# Mutations of a minibinder against a single-stranded DNA-binding protein

The target, a single-stranded DNA-binding protein from Alphaproteobacteria: MIDNATFQIIGRIGNINTSDKVTRISLATDRPVKGEQDNWTTKTNWLSVTVFNEALRKRLKNSKVGKKGNKLIVQGSLQENNYEKNGETIYTTNLVAQDFDVIAFTSDSK

The starting design, a 63-residue minibinder: MSLTELKQELLDLFNQADEDFYEENKGPIREVLEDDDGDDNEENVRQWIQFVQTYLQYEKQQS

This is the structural model for those sequences.
């Protein structure tokens, strides 16, 4: 019996914010949604992924890798991140990356 | 919870971080705190709160 709480996201980089110890990646994923009168449209989910692993953070500092618009596949763990505010427990879940790869580079070279 | 209150919470959490985290993130966090016009401001602030909180909890576990 194996306990497991993992995720996989395929999405485009929106923003990356890097420090010496941690990086935040904002990933955009699109999903179809049913609009008015059975019309189908696309809605963008914005998902925030946290990266602690130093090797991954160094790869993301490469401007070709950590570039807005690149499509990544990210694998990692779901982690509880509950906290207290004004006597109330706020229940949250973090997406913590364990690995990623670039599966499509954006055509925007700047 | 109002956008102003959420921004204060983000600032309070950010001020608990070590100097290295502060120096690396002060620009992006300032932009978030100063943005009054975006349609997704509240959600963006909530995501930043969650990010800073995650970092603070991670640092505690490393001590």

The site lies mostly on the target's strands, spanning Asn17 to Arg24, Trp46 to Phe52, Asn81 to Lys85 and the region around Asn94. The binder lays its third helix across this surface, with further contacts from the first two helices and the loops.

All structures and binding changes here are computed, and none is confirmed by measurement. Each mutant is built on and compared with the current lead, initially the starting design.

## 1. Positions 51 and 57

The binder receives methionine in place of Phe51 and glutamate in place of Gln57, both in helix 3. Phe51 rests on target Val22, Thr23, Arg24 and Thr50, while Gln57 hydrogen-bonds to target Asn81 and the Asn82 backbone.

The predicted effect on binding is detrimental, and the pair is dropped. The mutant has no reliable placement on the target. Losing the ring or adding the charge could each be responsible.

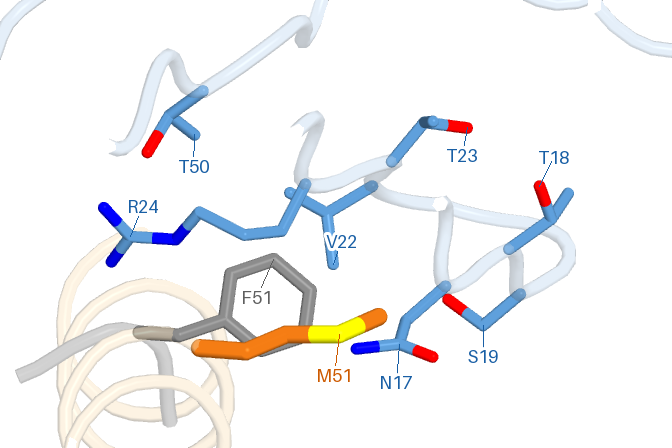
Methionine in place of Phe51 near target Val22, Thr23, Arg24 and Thr50, with the old side chain gray, the new one orange and target residues blue. In every panel, a dashed line is a polar contact in that particular model; the text goes by what most predictions agree on, which may be fewer bonds.

## 2. Position 50

This mutant has asparagine in place of Gln50, a helix 3 residue that hydrogen-bonds to target Asn81, Asn94 and the Thr93 backbone.

The model indicates essentially unaltered binding, so the lead stays. The shorter amide retains only the Thr93 bond, suggesting that the others contribute little.

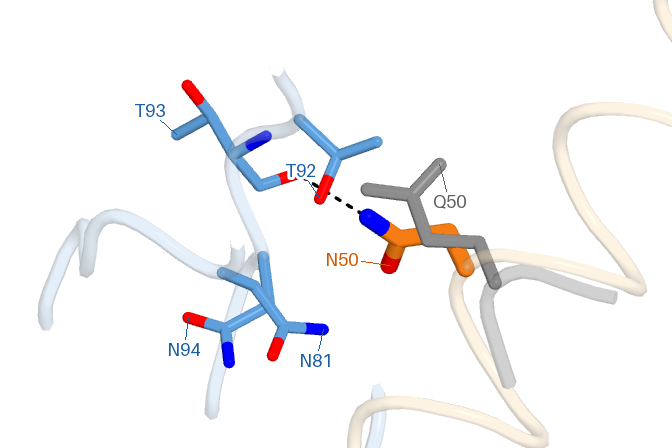
Asparagine in place of Gln50, with target Asn81, Thr92, Thr93 and Asn94.

## 3. Position 18

The mutation is phenylalanine in place of Asp18, a binder loop residue that forms a salt bridge with target Lys21.

The computed binding call is a loss, and Asp18 is retained. The bound arrangement becomes uncertain. Phenylalanine cannot pair with lysine's charge, though disturbance of the loop is also a possible cause.

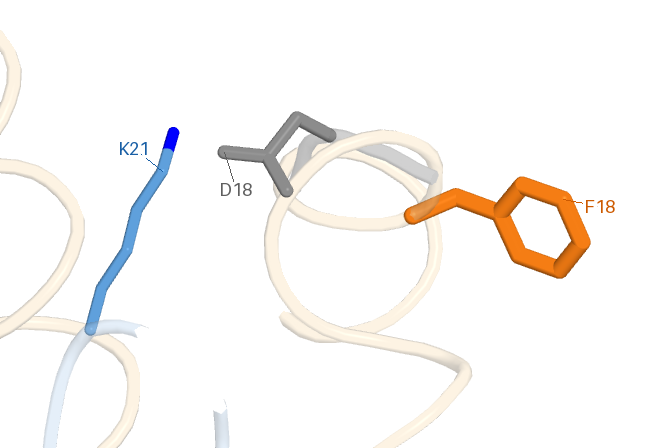
Phenylalanine in place of Asp18 near target Lys21, overlaid on the lead's pose.

## 4. Positions 21 and 59

Glutamine in place of Phe21 accompanies alanine in place of Glu59. Phe21, in helix 2, contacts target Val22, and Glu59, in helix 3, pairs with target Lys21.

Our model estimates that the mutations diminish binding, and neither is kept. No dependable complex emerges. A hydrophobic contact and a salt bridge are removed together, so their shares cannot be separated.

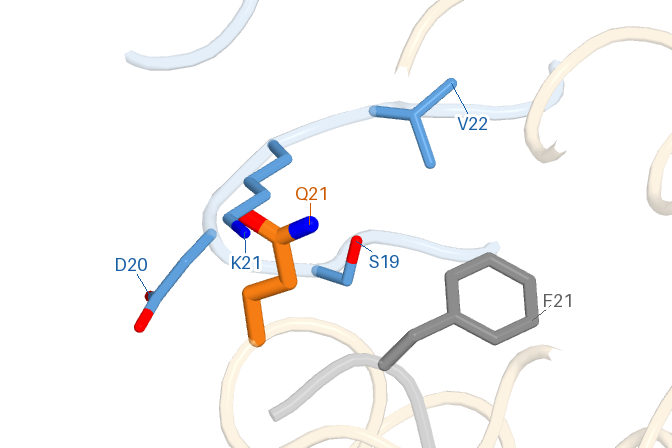
Glutamine in place of Phe21 near target Ser19 to Val22, overlaid on the lead's pose.

## 5. Position 9

Helix 1 takes aspartate in place of Glu9, which lies against target Lys85 and forms a salt bridge with it.

Relative to the current lead, the mutation raises predicted affinity and is carried forward. Asp9 preserves the bridge while also touching and hydrogen-bonding to target Tyr83, which binder Leu13 now contacts too. The shorter acid probably lets helix 1 settle against the tyrosine, although some helix 3 hydrogen bonds are lost.

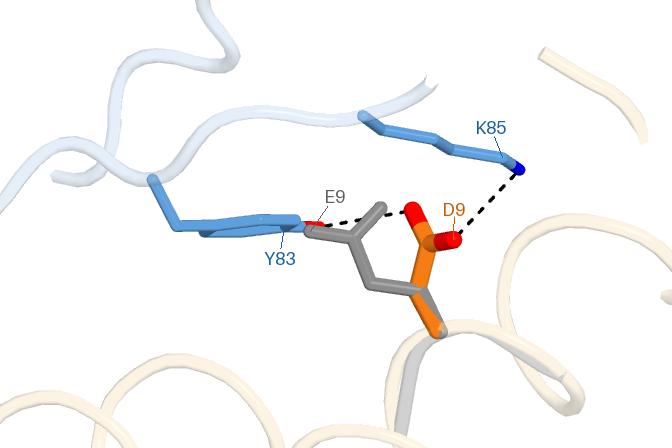
Aspartate in place of Glu9 beside target Tyr83 and Lys85, with the earlier binder overlaid on the mutant's pose.

## 6. Position 43

This mutant carries valine in place of Glu43, a helix 3 residue without a persistent target contact.

The predicted effect on binding is neutral, and Glu43 stays. Valine does not engage the target either, which likely explains the tolerance.

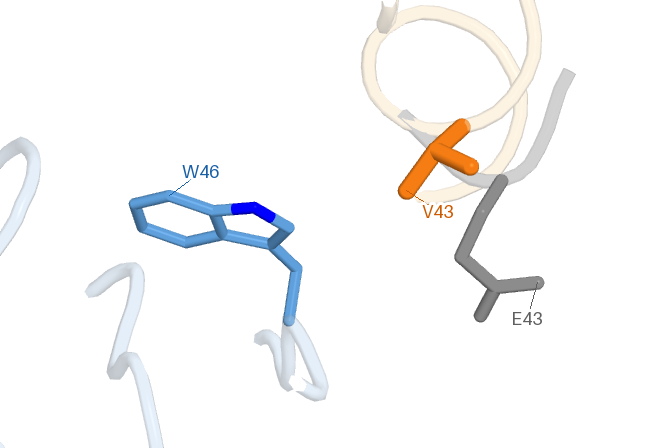
Valine in place of Glu43 near target Trp46.

## 7. Positions 5 and 9

Helix 1 receives arginine in place of Glu5 and glycine in place of Asp9. Glu5 only grazes target Lys85, whereas Asp9 engages both Tyr83 and Lys85.

The model indicates severely impaired binding, and both mutations are discarded. The mutant's position on the target is unresolved. Glycine removes the acid and can destabilize a helix, while arginine may repel Lys85; either could contribute.

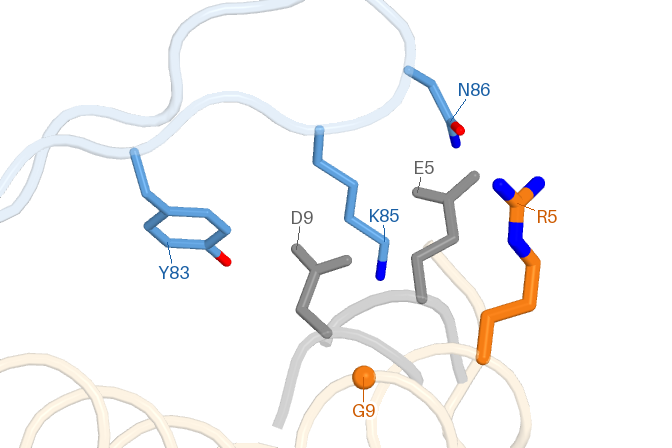
Arginine in place of Glu5 and glycine in place of Asp9, with target Tyr83, Lys85 and Asn86.

## 8. Position 54

The mutation is tyrosine in place of Thr54. This helix 3 threonine sits against target Thr50, Phe52 and Asn94 and hydrogen-bonds to the last.

The computed binding call is a large loss, so Thr54 remains. No trustworthy pose is found. The space probably fits a small polar side chain but not an aromatic ring.

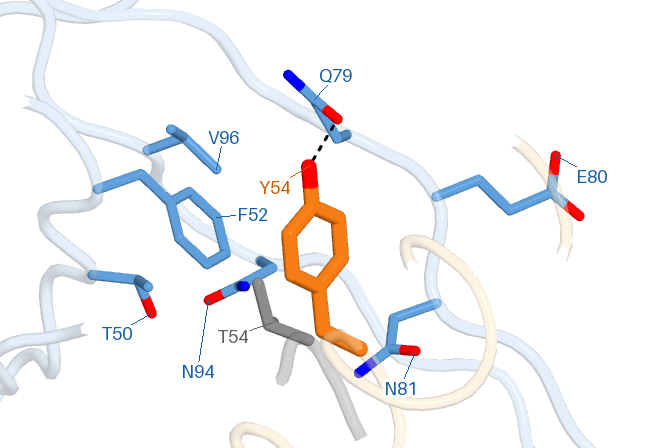
Tyrosine in place of Thr54, with target Thr50, Phe52, Asn81 and Asn94.

## 9. Position 25

Helix 2 takes methionine in place of Asn25, which makes no lasting contact with the target.

Our model estimates that the mutation boosts binding, and the mutant becomes the lead. Met25 lies along target Asn17, Thr18 and Ser19. Its long, flexible side chain appears to cover surface that asparagine leaves unused, outweighing a lost hydrogen bond between binder Glu24 and target Ser19.

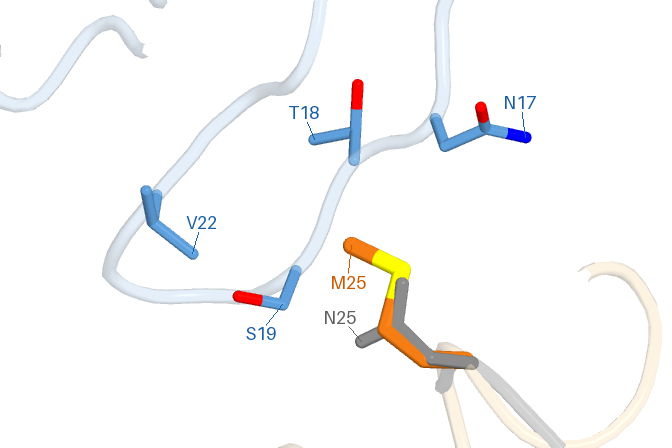
Methionine in place of Asn25 near target Asn17, Thr18, Ser19 and Val22.

## 10. Position 51

This mutant has valine in place of Phe51, whose ring spans target Val22, Thr23, Arg24 and Thr50.

Against the current lead, the mutation lowers predicted affinity and is not kept. Val51 reaches only Arg24, and binder Met25 loses touch with target Ser19. Polar contacts gained elsewhere apparently cannot replace the ring's broad coverage.

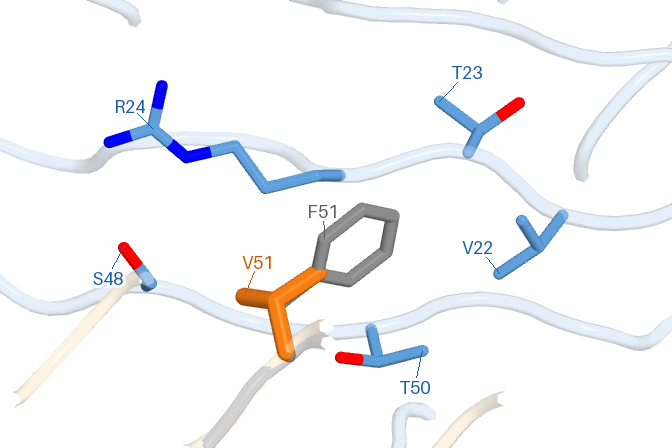
Valine in place of Phe51, with target Val22, Thr23, Arg24 and Thr50.

## 11. Positions 51 and 55

Helix 3 receives leucine in place of Phe51 and phenylalanine in place of Tyr55. Both original rings touch target Val22, with Phe51 extending to Thr23, Arg24 and Thr50.

The predicted effect on binding is strongly detrimental, and the lead is unchanged. The complex cannot be modelled with confidence. The result fits a need for the ring at 51, but loss of the Tyr55 hydroxyl may also matter.

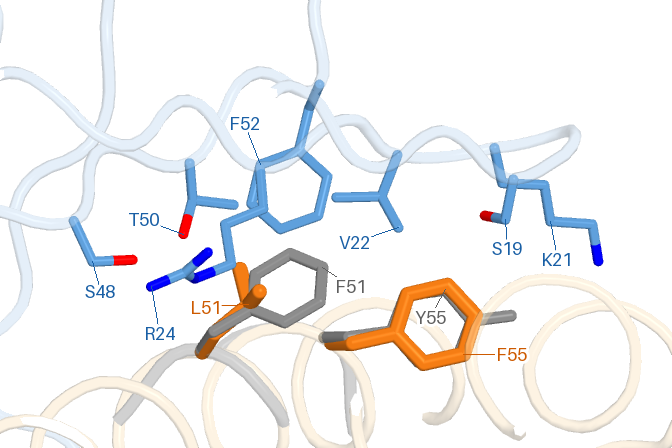
Leucine in place of Phe51 and phenylalanine in place of Tyr55 near target Val22, Arg24 and Thr50, overlaid on the lead's pose.

## 12. Position 49

The mutation is leucine in place of Ile49, which leans on target Tyr83 from helix 3.

The model indicates much the same binding, and Ile49 stays. Leucine makes the same contact, so either branching pattern seems to suit the tyrosine.

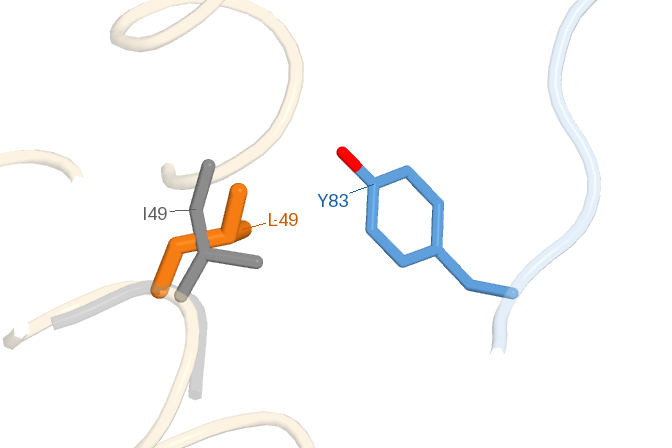
Leucine in place of Ile49 beside target Tyr83.

## 13. Position 51

This mutant carries isoleucine in place of Phe51, the residue covering target Val22 to Arg24 and Thr50.

The computed binding call is a large loss, and phenylalanine is retained. The mutant lacks a credible bound pose. Hydrophobicity alone seems insufficient here, and the flat ring's shape probably matters. The contacts do not explain why the penalty looks heavier than for valine.

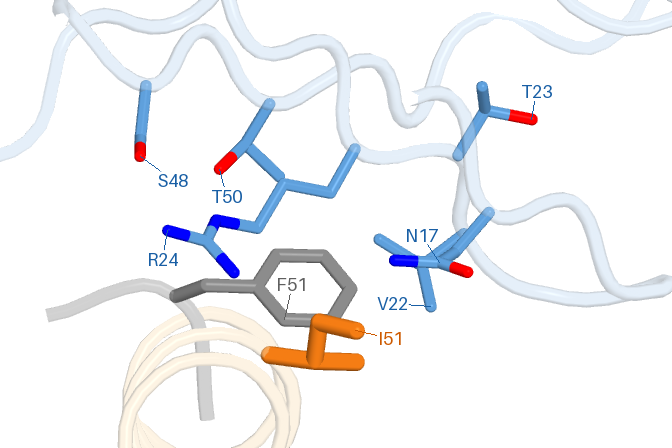
Isoleucine in place of Phe51, with target Val22, Thr23, Arg24 and Thr50.

## 14. Position 21

Helix 2 takes methionine in place of Phe21, which rests on target Val22.

Our model estimates that the mutation diminishes binding, so it is dropped. Met21 still touches Val22, and binder Asp18 and Tyr55 regain contact with target Lys21. However, binder Met25 leaves target Ser19 and binder Phe51 leaves target Thr23. The rigid ring at 21 may help position these neighbors.

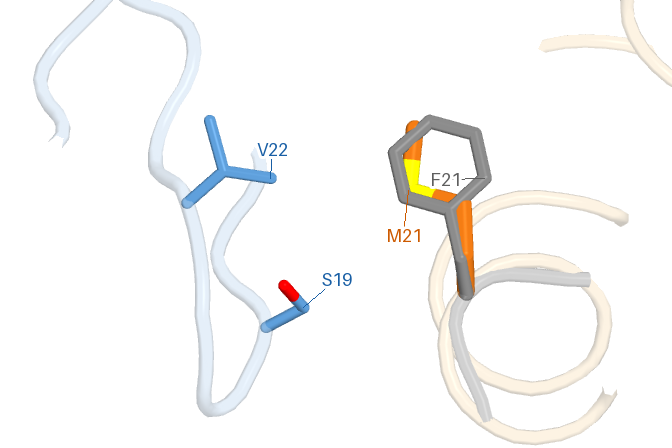
Methionine in place of Phe21 near target Ser19 and Val22.

## 15. Position 53

The mutation is valine in place of Gln53, a helix 3 residue that hydrogen-bonds to the backbone of target Asn82.

With the current lead as baseline, valine raises predicted affinity and is adopted. Val53 nestles against target Asn81, Asn82 and Tyr83, although binder Met25 loses its Ser19 contact. Compact nonpolar packing is probably worth more here than a hydrogen bond that competes with water.

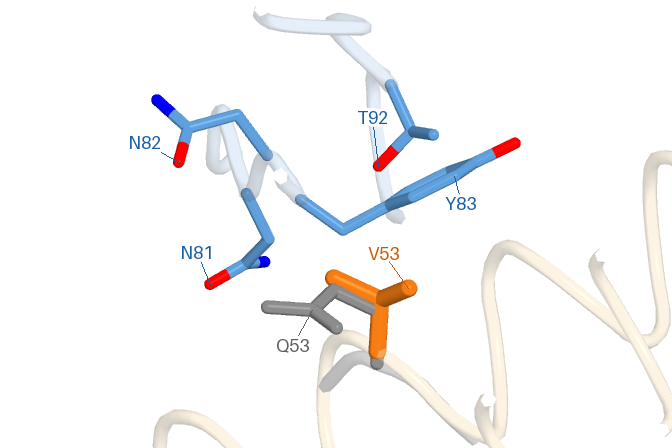
Valine in place of Gln53, with target Asn81, Asn82, Tyr83 and Thr92.

## 16. Position 47

Helix 3 receives valine in place of Gln47, which touches target Ser48 and hydrogen-bonds to the Trp46 backbone.

The predicted effect on binding is neutral, and the mutation is not carried forward. Val47 keeps the Ser48 contact without the hydrogen bond, suggesting that this bond is dispensable.

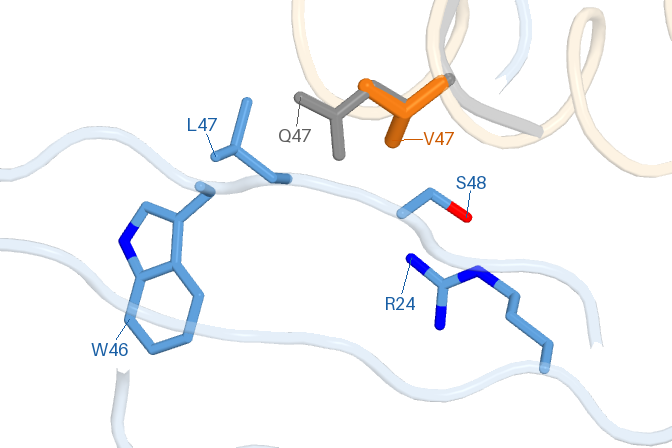
Valine in place of Gln47, with target Arg24, Trp46, Leu47 and Ser48.

## 17. Positions 24 and 47

Aspartate in place of Glu24 accompanies asparagine in place of Gln47. Glu24, in helix 2, touches target Ser19, while Gln47 engages target Ser48 and the Trp46 backbone.

The model indicates improved binding, and both mutations are kept. Asp24 adds a hydrogen bond to Ser19, and Asn47 preserves the glutamine's contacts. Binder Met25 returns to Ser19, and binder Glu43 now touches target Trp46 and bonds to its backbone, though a few other contacts lapse. The shorter side chains may permit a closer fit, but neither can be credited individually.

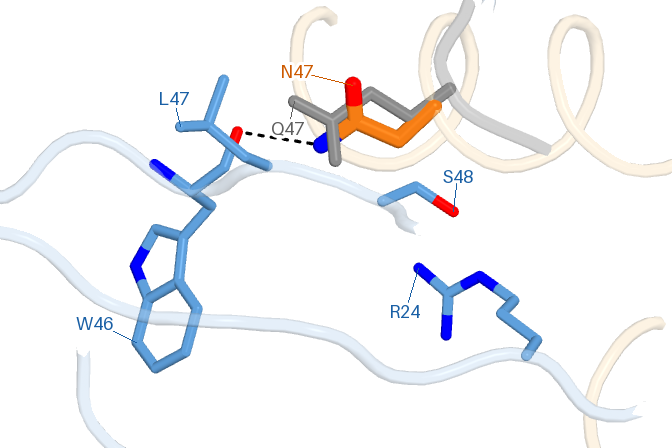
Asparagine in place of Gln47, with target Arg24, Trp46, Leu47 and Ser48.

## The final design and what the target favors

The best design overall is mutant 17: MSLTELKQDLLDLFNQADEDFYEDMKGPIREVLEDDDGDDNEENVRNWIQFVVTYLQYEKQQS

It differs from the start at Asp9, Asp24, Met25, Asn47 and Val53. Its modelled interface is confident, and its predicted binding is far better than the starting design's.

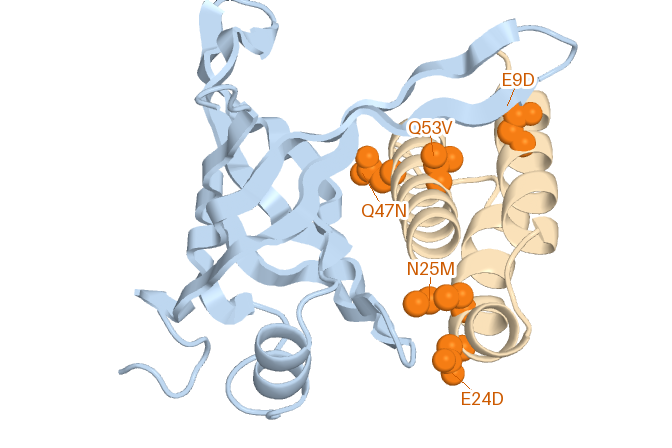
The final complex, with the target pale blue, the binder pale orange and side chains that differ from the start as orange spheres.

The predictions favor an aromatic core on the binder, with Phe51 across target Val22 to Arg24 and Thr50, and Phe21 beside target Val22. Position 54 suits a small residue such as threonine, fitted against target Thr50, Phe52 and Asn94.

Around this core, they favor methionine at 25 along target Asn17 to Ser19, valine at 53 against target Asn81 to Tyr83, and aspartate at 9 for target Tyr83 and Lys85. Asp24 and Asn47 are supported only as a pair. Positions 43, 49 and 50 tolerate the substitutions tried, as does 47 with valine.

The predictions argue against aliphatic replacements for either core phenylalanine, a bulky ring at 54, and phenylalanine in the loop at 18. Removing the acids that face target Lys21 and Lys85 also looks unfavorable, though the evidence for positions 9 and 59 comes only from double mutants.